Interviewer: The target is the flagellar assembly factor FliW from Paenibacillus.

Target sequence: MIHQALQNMRIDLANSIIGFEHLKYFKLEGINEESPYAMLNSDEDEGIGFVVVSPFDTYPEYEFRINDEVLENLNIKQPEDVAVYSIVTVKQPFSKSTMNLVAPIVINVSRGEGRQVILNHTDYKINAELFPLRNGEEKTC

Starting minibinder: PRNQRAYGMAYAILYLIEQARREEDPREKERLKRVAREMIRELRASGLVDEEMERTLREFEEELDRL

Co-folded model of the target and the binder:
Amino acid sequence: MIHQALQNMRIDLANSIIGFEHLKYFKLEGINEESPYAMLNSDEDEGIGFVVVSPFDTYPEYEFRINDEVLENLNIKQPEDVAVYSIVTVKQPFSKSTMNLVAPIVINVSRGEGRQVILNHTDYKINAELFPLRNGEEKTC
Amino acid sequence: PRNQRAYGMAYAILYLIEQARREEDPREKERLKRVAREMIRELRASGLVDEEMERTLREFEEELDRL
């Protein structure tokens, strides 16, 4: 689920979104309270927005170390200070869509300040499945 | 531009369908199916649905009917 404190909050991403470094301010709007999906829309360019997802519902063991520079810049002192979102890539068929686990967006929930960061030395995928089959499940029959 | 919000709604619907599939409590399962159907109606009413999305929504409804 999207962090409630961030709903419609103006978020300063410090020009950190890869490929969109001219944009600084965004708003996060949850799609539905019972799902982990949200829109991350630019305040500065109405044509720019991303579908984002909280990765922990799909990948409960997802974890990473935030480097010290980012921790200091965002004033992050404890894990509960942080919300994490992954940008979604649309695929066809729709169920094959993916999320970027290598470049999460990390946000200090009390300050509305965040960065997209690139994880070094990780086995996570840029194209992680949104809807993976669980262990032992078969859905294609 | 493409309607990214419509895609976001479709992802949320599919998520709810998968949660309903896994839900063992019949009352909670039916509640989740109702929420998913409400979202399908909202997406159709939005004016953001193209032909491919309409096929996807029909598949979602068929799955909800089977659950």

Every structure and effect discussed here comes from computational prediction of the binding interface, not from measurement.

What happens to binding when the binder carries Y15F/E18L?

Designer: It probably deteriorates sharply. In helix 1 of the binder, Tyr15 rests against the target's Ser35 and Pro36, while Glu18 has no stable partner. The mutant gives no reliable pose, so I can't separate losing the tyrosine hydroxyl from losing the glutamate's charge.

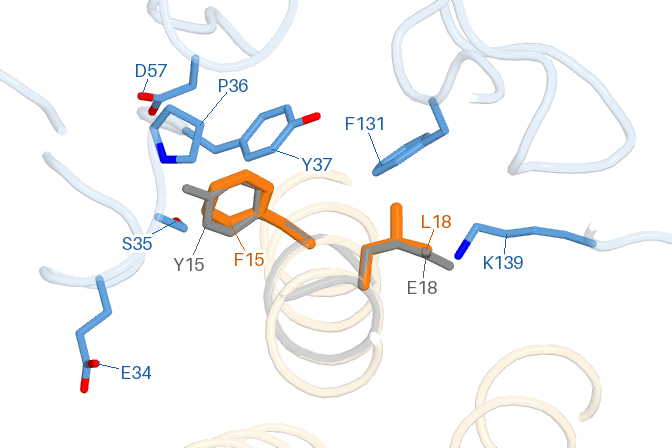
Y15F/E18L overlaid on the earlier pose near target Ser35, Pro36 and Tyr37, with old side chains gray, new ones orange and target residues blue. Only one of the repeated predictions is pictured each time, with dashes for its possible hydrogen bonds; the discussion ignores those that don't recur across predictions.

Interviewer: Is A10P/Y11E expected to increase affinity?

Designer: No, a large decrease is expected, and the model can't place the binder with confidence. Ala10 originally touches target Phe94, and Tyr11 sits in a largely hydrophobic pocket of target Tyr37, Val51, Val88, Phe94, Ser97, Leu130 and Phe131. Proline could disrupt helix 1 and glutamate would bury a charge, so either might be responsible.

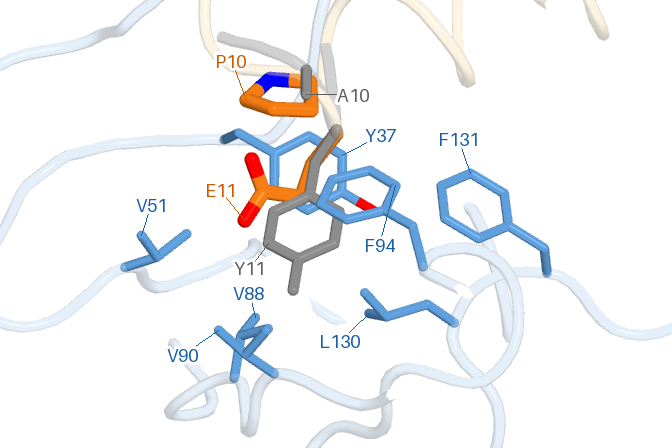
A10P/Y11E overlaid on the earlier pose, with target Tyr37, Val51, Phe94 and Phe131.

Interviewer: Does L14M do anything to binding at all?

Designer: Not really, it's predicted to be neutral. Methionine keeps the leucine's contacts with target Ser95 and Phe131 and adds Phe94. One flexible hydrophobic side chain seems to stand in for the other, and the starting design stays.

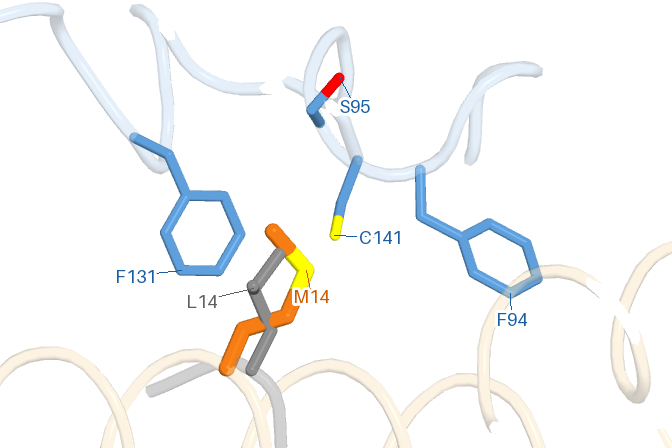
L14M beside target Phe94, Ser95 and Phe131.

Interviewer: With R31Q, would the binder hold the target more firmly?

Designer: No, about as firmly as before, by prediction. Arg31 in helix 2 forms a salt bridge with target Glu34, which glutamine gives up. Either that bridge contributes little, or new contacts elsewhere, such as binder Ala12 with target Ile31, compensate.

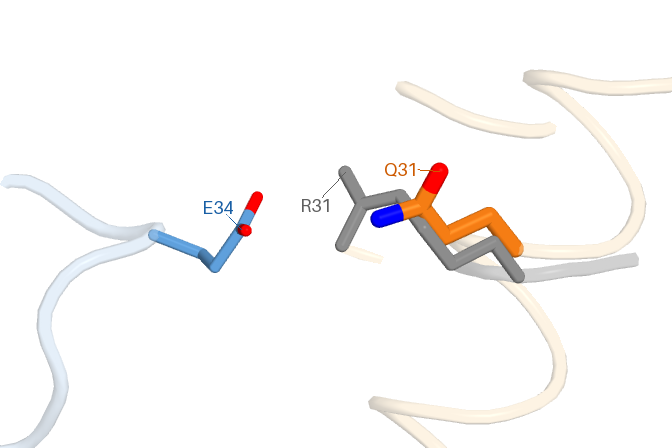
R31Q near target Glu34.

Interviewer: What happens to binding with R5S?

Designer: It probably deteriorates. Arg5, early in helix 1, pairs its charge with target Glu29 and lies along target Ile31 and Met39. The short, uncharged serine only grazes that methionine. A new hydrogen bond from binder Gln4 to the backbone of target Gly49 apparently doesn't repay the loss.

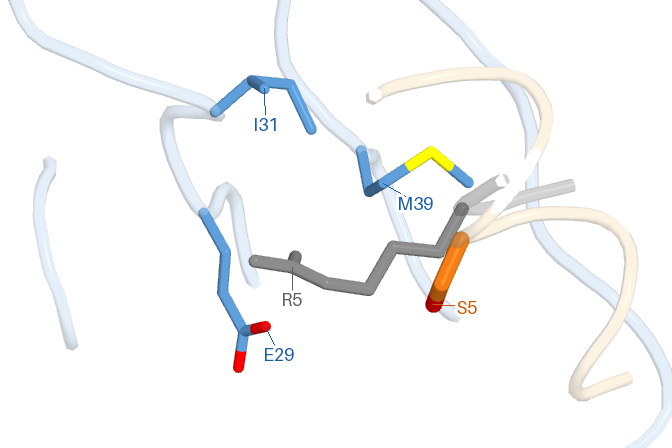
R5S with target Glu29, Ile31 and Met39.

Interviewer: Should we expect higher affinity from G8L?

Designer: No, a large drop is expected. Gly8 just brushes target Ile31, Tyr37 and Val51. Leucine presses against target Ile31, Tyr37, Ala38 and Met39, but binder Arg5 loses its salt bridge to Glu29. I infer that leucine is too bulky to let the helix settle.

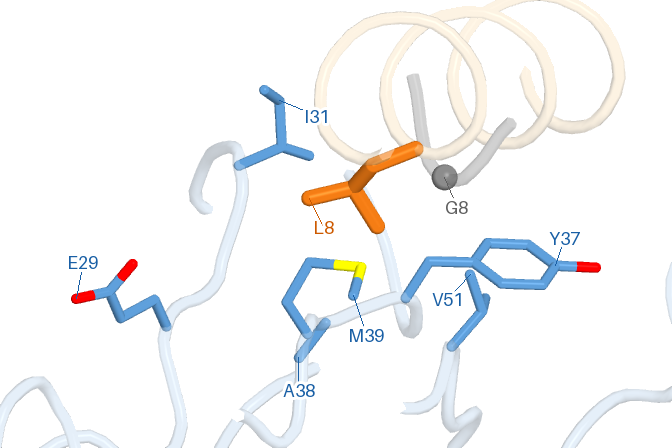
G8L among target Glu29, Ile31, Tyr37, Ala38 and Met39.

Interviewer: Does A10F/A12F affect binding?

Designer: Yes, it's predicted to weaken it greatly, and no dependable pose emerges. Ala10 meets target Phe94, and Ala12 lies just within reach of target Ile31, Ser35 and Tyr37. Two rings in place of two methyl groups may crowd the interface, though this pair can't show which matters.

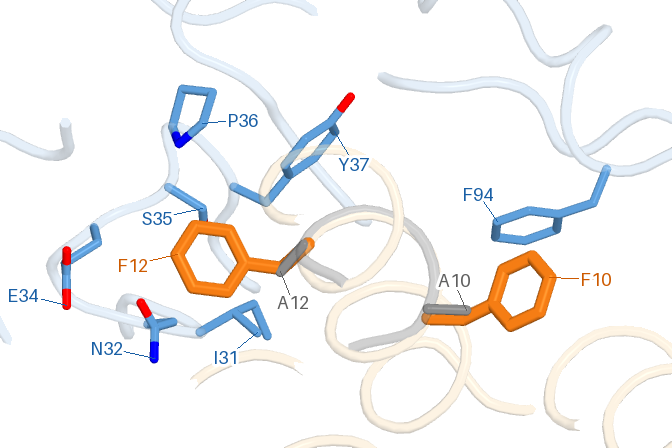
A10F/A12F overlaid on the earlier pose, with target Ile31, Ser35, Tyr37 and Phe94.

Interviewer: Would Y15L give a firmer hold?

Designer: No, a far looser one in the model. The binder adopts a different pose, in which residue 15 leaves target Ser35 and Pro36 for Tyr37, Leu130 and Phe131, part of the pocket that held binder Tyr11. The tyrosine at 15 may help keep the helix in register.

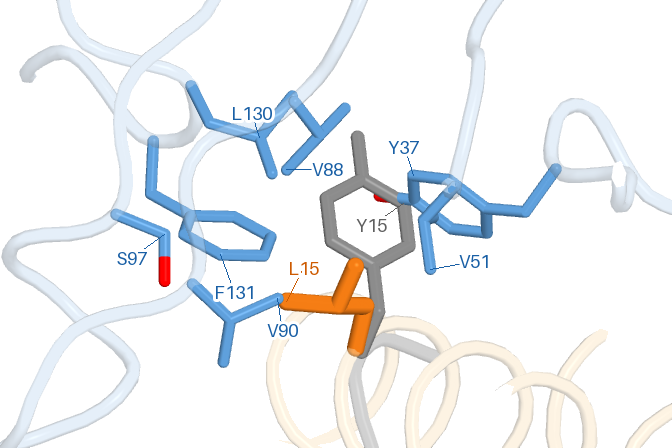
Y15L with target Tyr37, Leu130 and Phe131, the old binder overlaid on the mutant's pose.

Interviewer: What happens when the binder carries Y11F?

Designer: Binding probably improves. Removing the hydroxyl costs a hydrogen bond to target Ser97, but the ring keeps all its pocket neighbors and adds target Val90. Binder Ala12, Leu14 and Tyr15 also gain contacts with target Ile31, Phe94 and Tyr37, respectively. This greasy pocket seems to prefer a wholly nonpolar ring. The mutant becomes the best design so far, and we build on it.

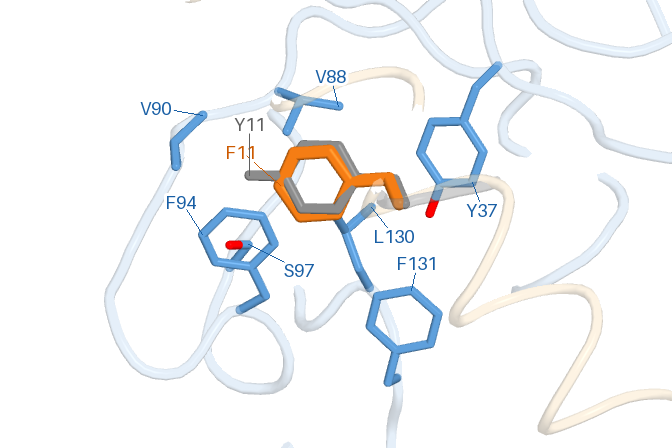
Y11F among target Tyr37, Val88, Val90, Phe94, Ser97 and Phe131.

Interviewer: Is L14H expected to raise affinity on that background?

Designer: No, a steep fall is expected. Leu14 touches target Phe94, Ser95 and Phe131, whereas histidine keeps only Phe94. The binder shifts, separating its Phe11 from target Val88 and its Arg5 from target Glu29. A polar ring probably suits this patch less well than leucine or methionine.

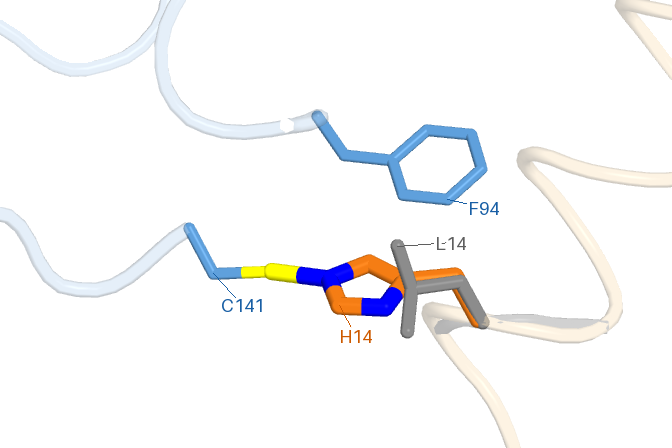
L14H near target Phe94 and Cys141, the old binder overlaid on the mutant's pose.

Interviewer: And does L14H/R31T do anything to binding?

Designer: Yes, it weakens predicted binding greatly against the best design so far. His14 touches target Phe94 and Cys141, Thr31 gives up the bridge to target Glu34, and the binder slips much as before. Since L14H does comparable damage alone, the histidine is the likely cause.

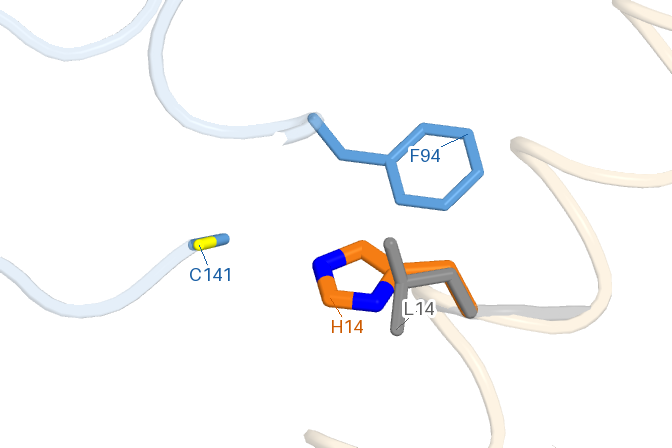
L14H in the double mutant near target Phe94 and Cys141, the old binder overlaid on the mutant's pose.

Interviewer: With Y15F/E59H, would the binder hold on more firmly?

Designer: No, much less firmly, according to the prediction, which finds no trustworthy pose. Beforehand, Tyr15 lies against target Ser35, Pro36 and Tyr37, and Glu59 in helix 3 only skims target Cys141. Both mutants containing Y15F lose their pose, which casts suspicion on removing that hydroxyl, but neither isolates it.

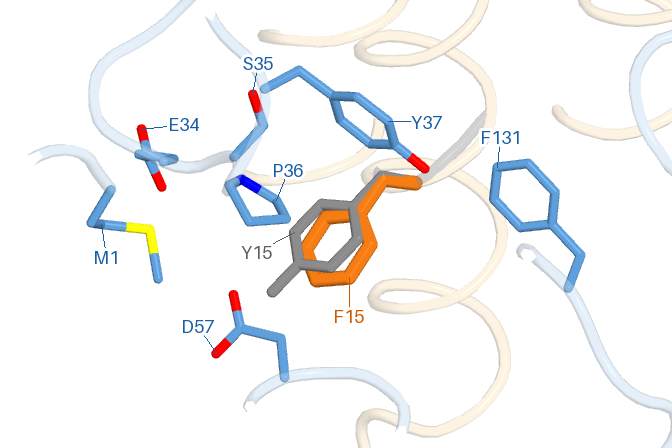
Y15F overlaid on the earlier pose, with target Ser35, Pro36, Tyr37 and Asp57.

Interviewer: What becomes of binding with M9L/R21T?

Designer: It probably stays level. Leu9 sits more snugly on target Ile31 than methionine does, and Thr21 loses the arginine's faint contact with target Thr140. Binder Glu63 gains a salt bridge to target Arg134, while binder Leu14 and Tyr15 lose contact with target Phe94 and Tyr37. These changes may cancel, and neither mutation is kept.

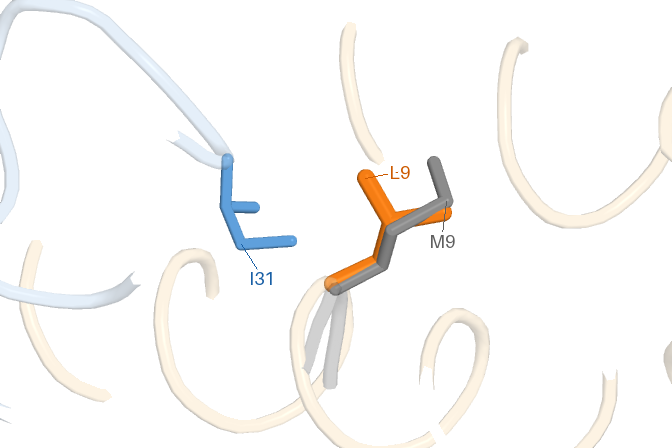
M9L beside target Ile31.

Interviewer: Is an increase in affinity expected from L16N?

Designer: No, a decrease is expected. Leucine and asparagine both make only glancing contact with target Asn32 and Glu34, so the contacts don't explain it. Asparagine is a poorer helix former, which might unsettle helix 1.

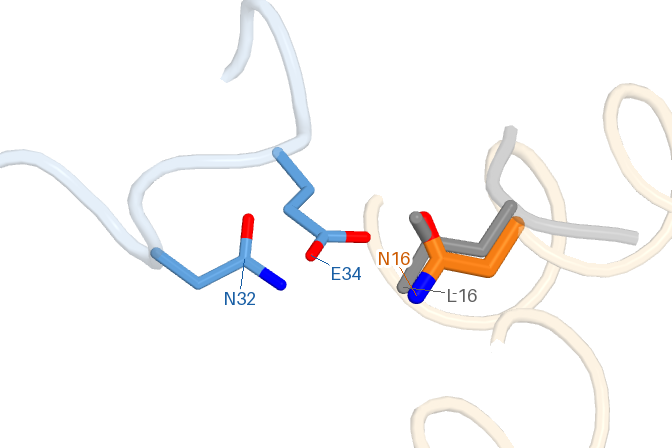
L16N near target Asn32 and Glu34.

Interviewer: Does A12F on its own change binding?

Designer: Yes, it's predicted to weaken it severely. Alanine touches just target Ile31, while phenylalanine also reaches target Tyr37, Ala38, Met39 and Val51. Yet binder Tyr7 loses target Val90, and the binder's own Met39 loses target Asn32. The ring seems to gain its contacts by disturbing the surrounding fit.

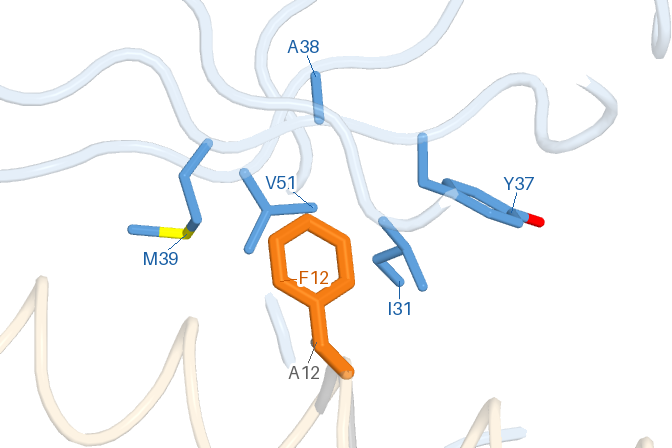
A12F among target Ile31, Tyr37, Met39 and Val51, the old binder overlaid on the mutant's pose.

Interviewer: Would R5A/G8V tighten the binder's hold?

Designer: No, the modelled hold is looser. Ala5 touches target Met39 but can't form the salt bridge to Glu29. Val8 fills the space by target Ile31, Tyr37, Ala38, Met39 and Val51, while binder Ala12 loses Ile31. The missing arginine, or a branched side chain crowding the helix, could each account for it.

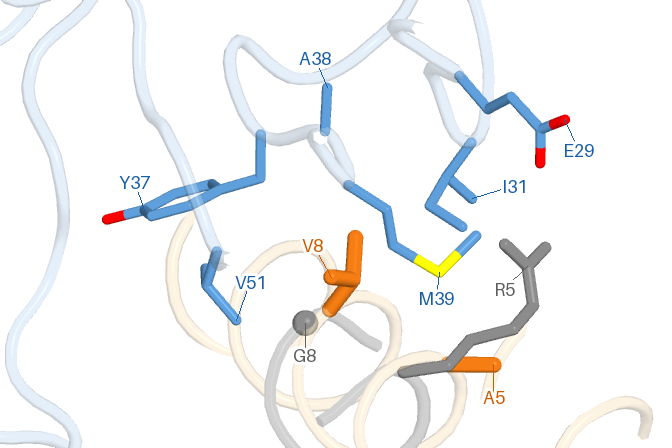
R5A/G8V with target Glu29, Ile31, Tyr37, Met39 and Val51.

Interviewer: What happens to binding with A12L?

Designer: It probably deteriorates a great deal. Leucine extends beyond target Ile31 to Tyr37, Met39 and Val51, and the binder moves. Its Arg5 leaves target Glu29, and its Tyr7 leaves target Val90 and Phe94. Together with A12F, this suggests position 12 has little room to spare.

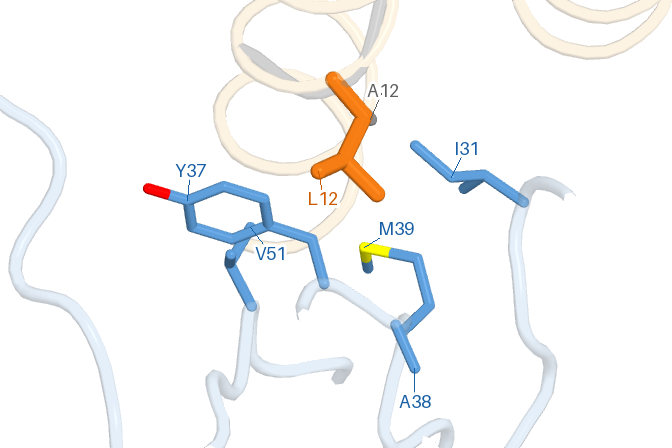
A12L among target Ile31, Tyr37, Met39 and Val51, the old binder overlaid on the mutant's pose.

Interviewer: Is G8A/T56I expected to increase affinity?

Designer: Yes, an increase is expected. Ala8 nestles against target Ile31, Met39 and Val51, where glycine hardly made contact, and binder Arg5 keeps its salt bridge. In helix 3, Thr56 only grazed target Gln92, whereas Ile56 leans on target Phe94. Binder Leu14 and Glu18 also pick up target Arg134. Both mutations plausibly add hydrophobic contact without crowding, though I can't divide the credit. Both are kept.

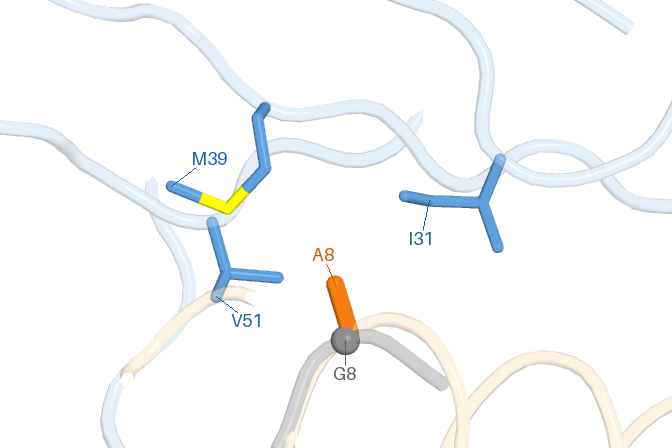
G8A beside target Ile31, Met39 and Val51.

Interviewer: Which design comes out best overall?

Designer: The one carrying G8A/Y11F/T56I. It has a confidently modelled interface and is predicted to bind far better than the start.

Final sequence: PRNQRAYAMAFAILYLIEQARREEDPREKERLKRVAREMIRELRASGLVDEEMERILREFEEELDRL

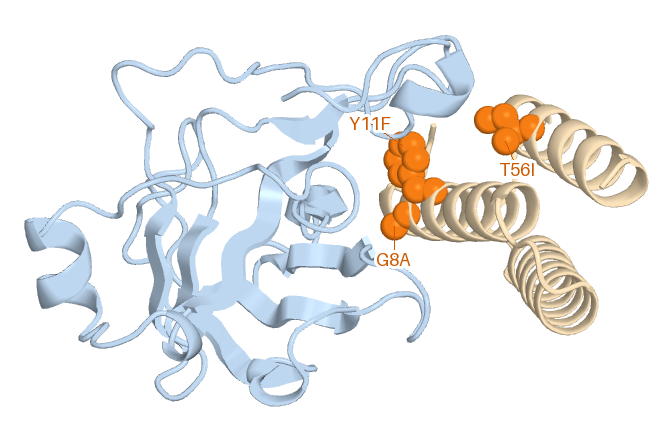
The whole final complex, with the target pale blue, the binder pale orange and side chains that differ from the start as orange spheres.

Interviewer: So what does this target want from a binder?

Designer: The predictions favor a closely seated helix 1, anchored by phenylalanine at 11 in the target's hydrophobic pocket. They favor small residues at 8 and 12, facing target Ile31, with alanine at both in the best design. Position 14 suits leucine or methionine, and the binder's Tyr7, Ala10, Ile56 and Phe60 help surround target Phe94.

Around that core, they favor Arg5 paired with target Glu29, Leu16 over asparagine, and Tyr15 against target Ser35 and Pro36, where it also hydrogen-bonds to target Asp57 in the final model. Binder Glu18 and Glu63 form salt bridges with target Arg134, though their value isn't tested separately. The bridge from binder Arg31 appears dispensable.

The predictions argue against bulk at 8 or 12, histidine at 14, replacing Arg5 or Tyr15, and combining proline at 10 with a charge at 11. Extra contacts seem to help only when the rest of the helix stays seated.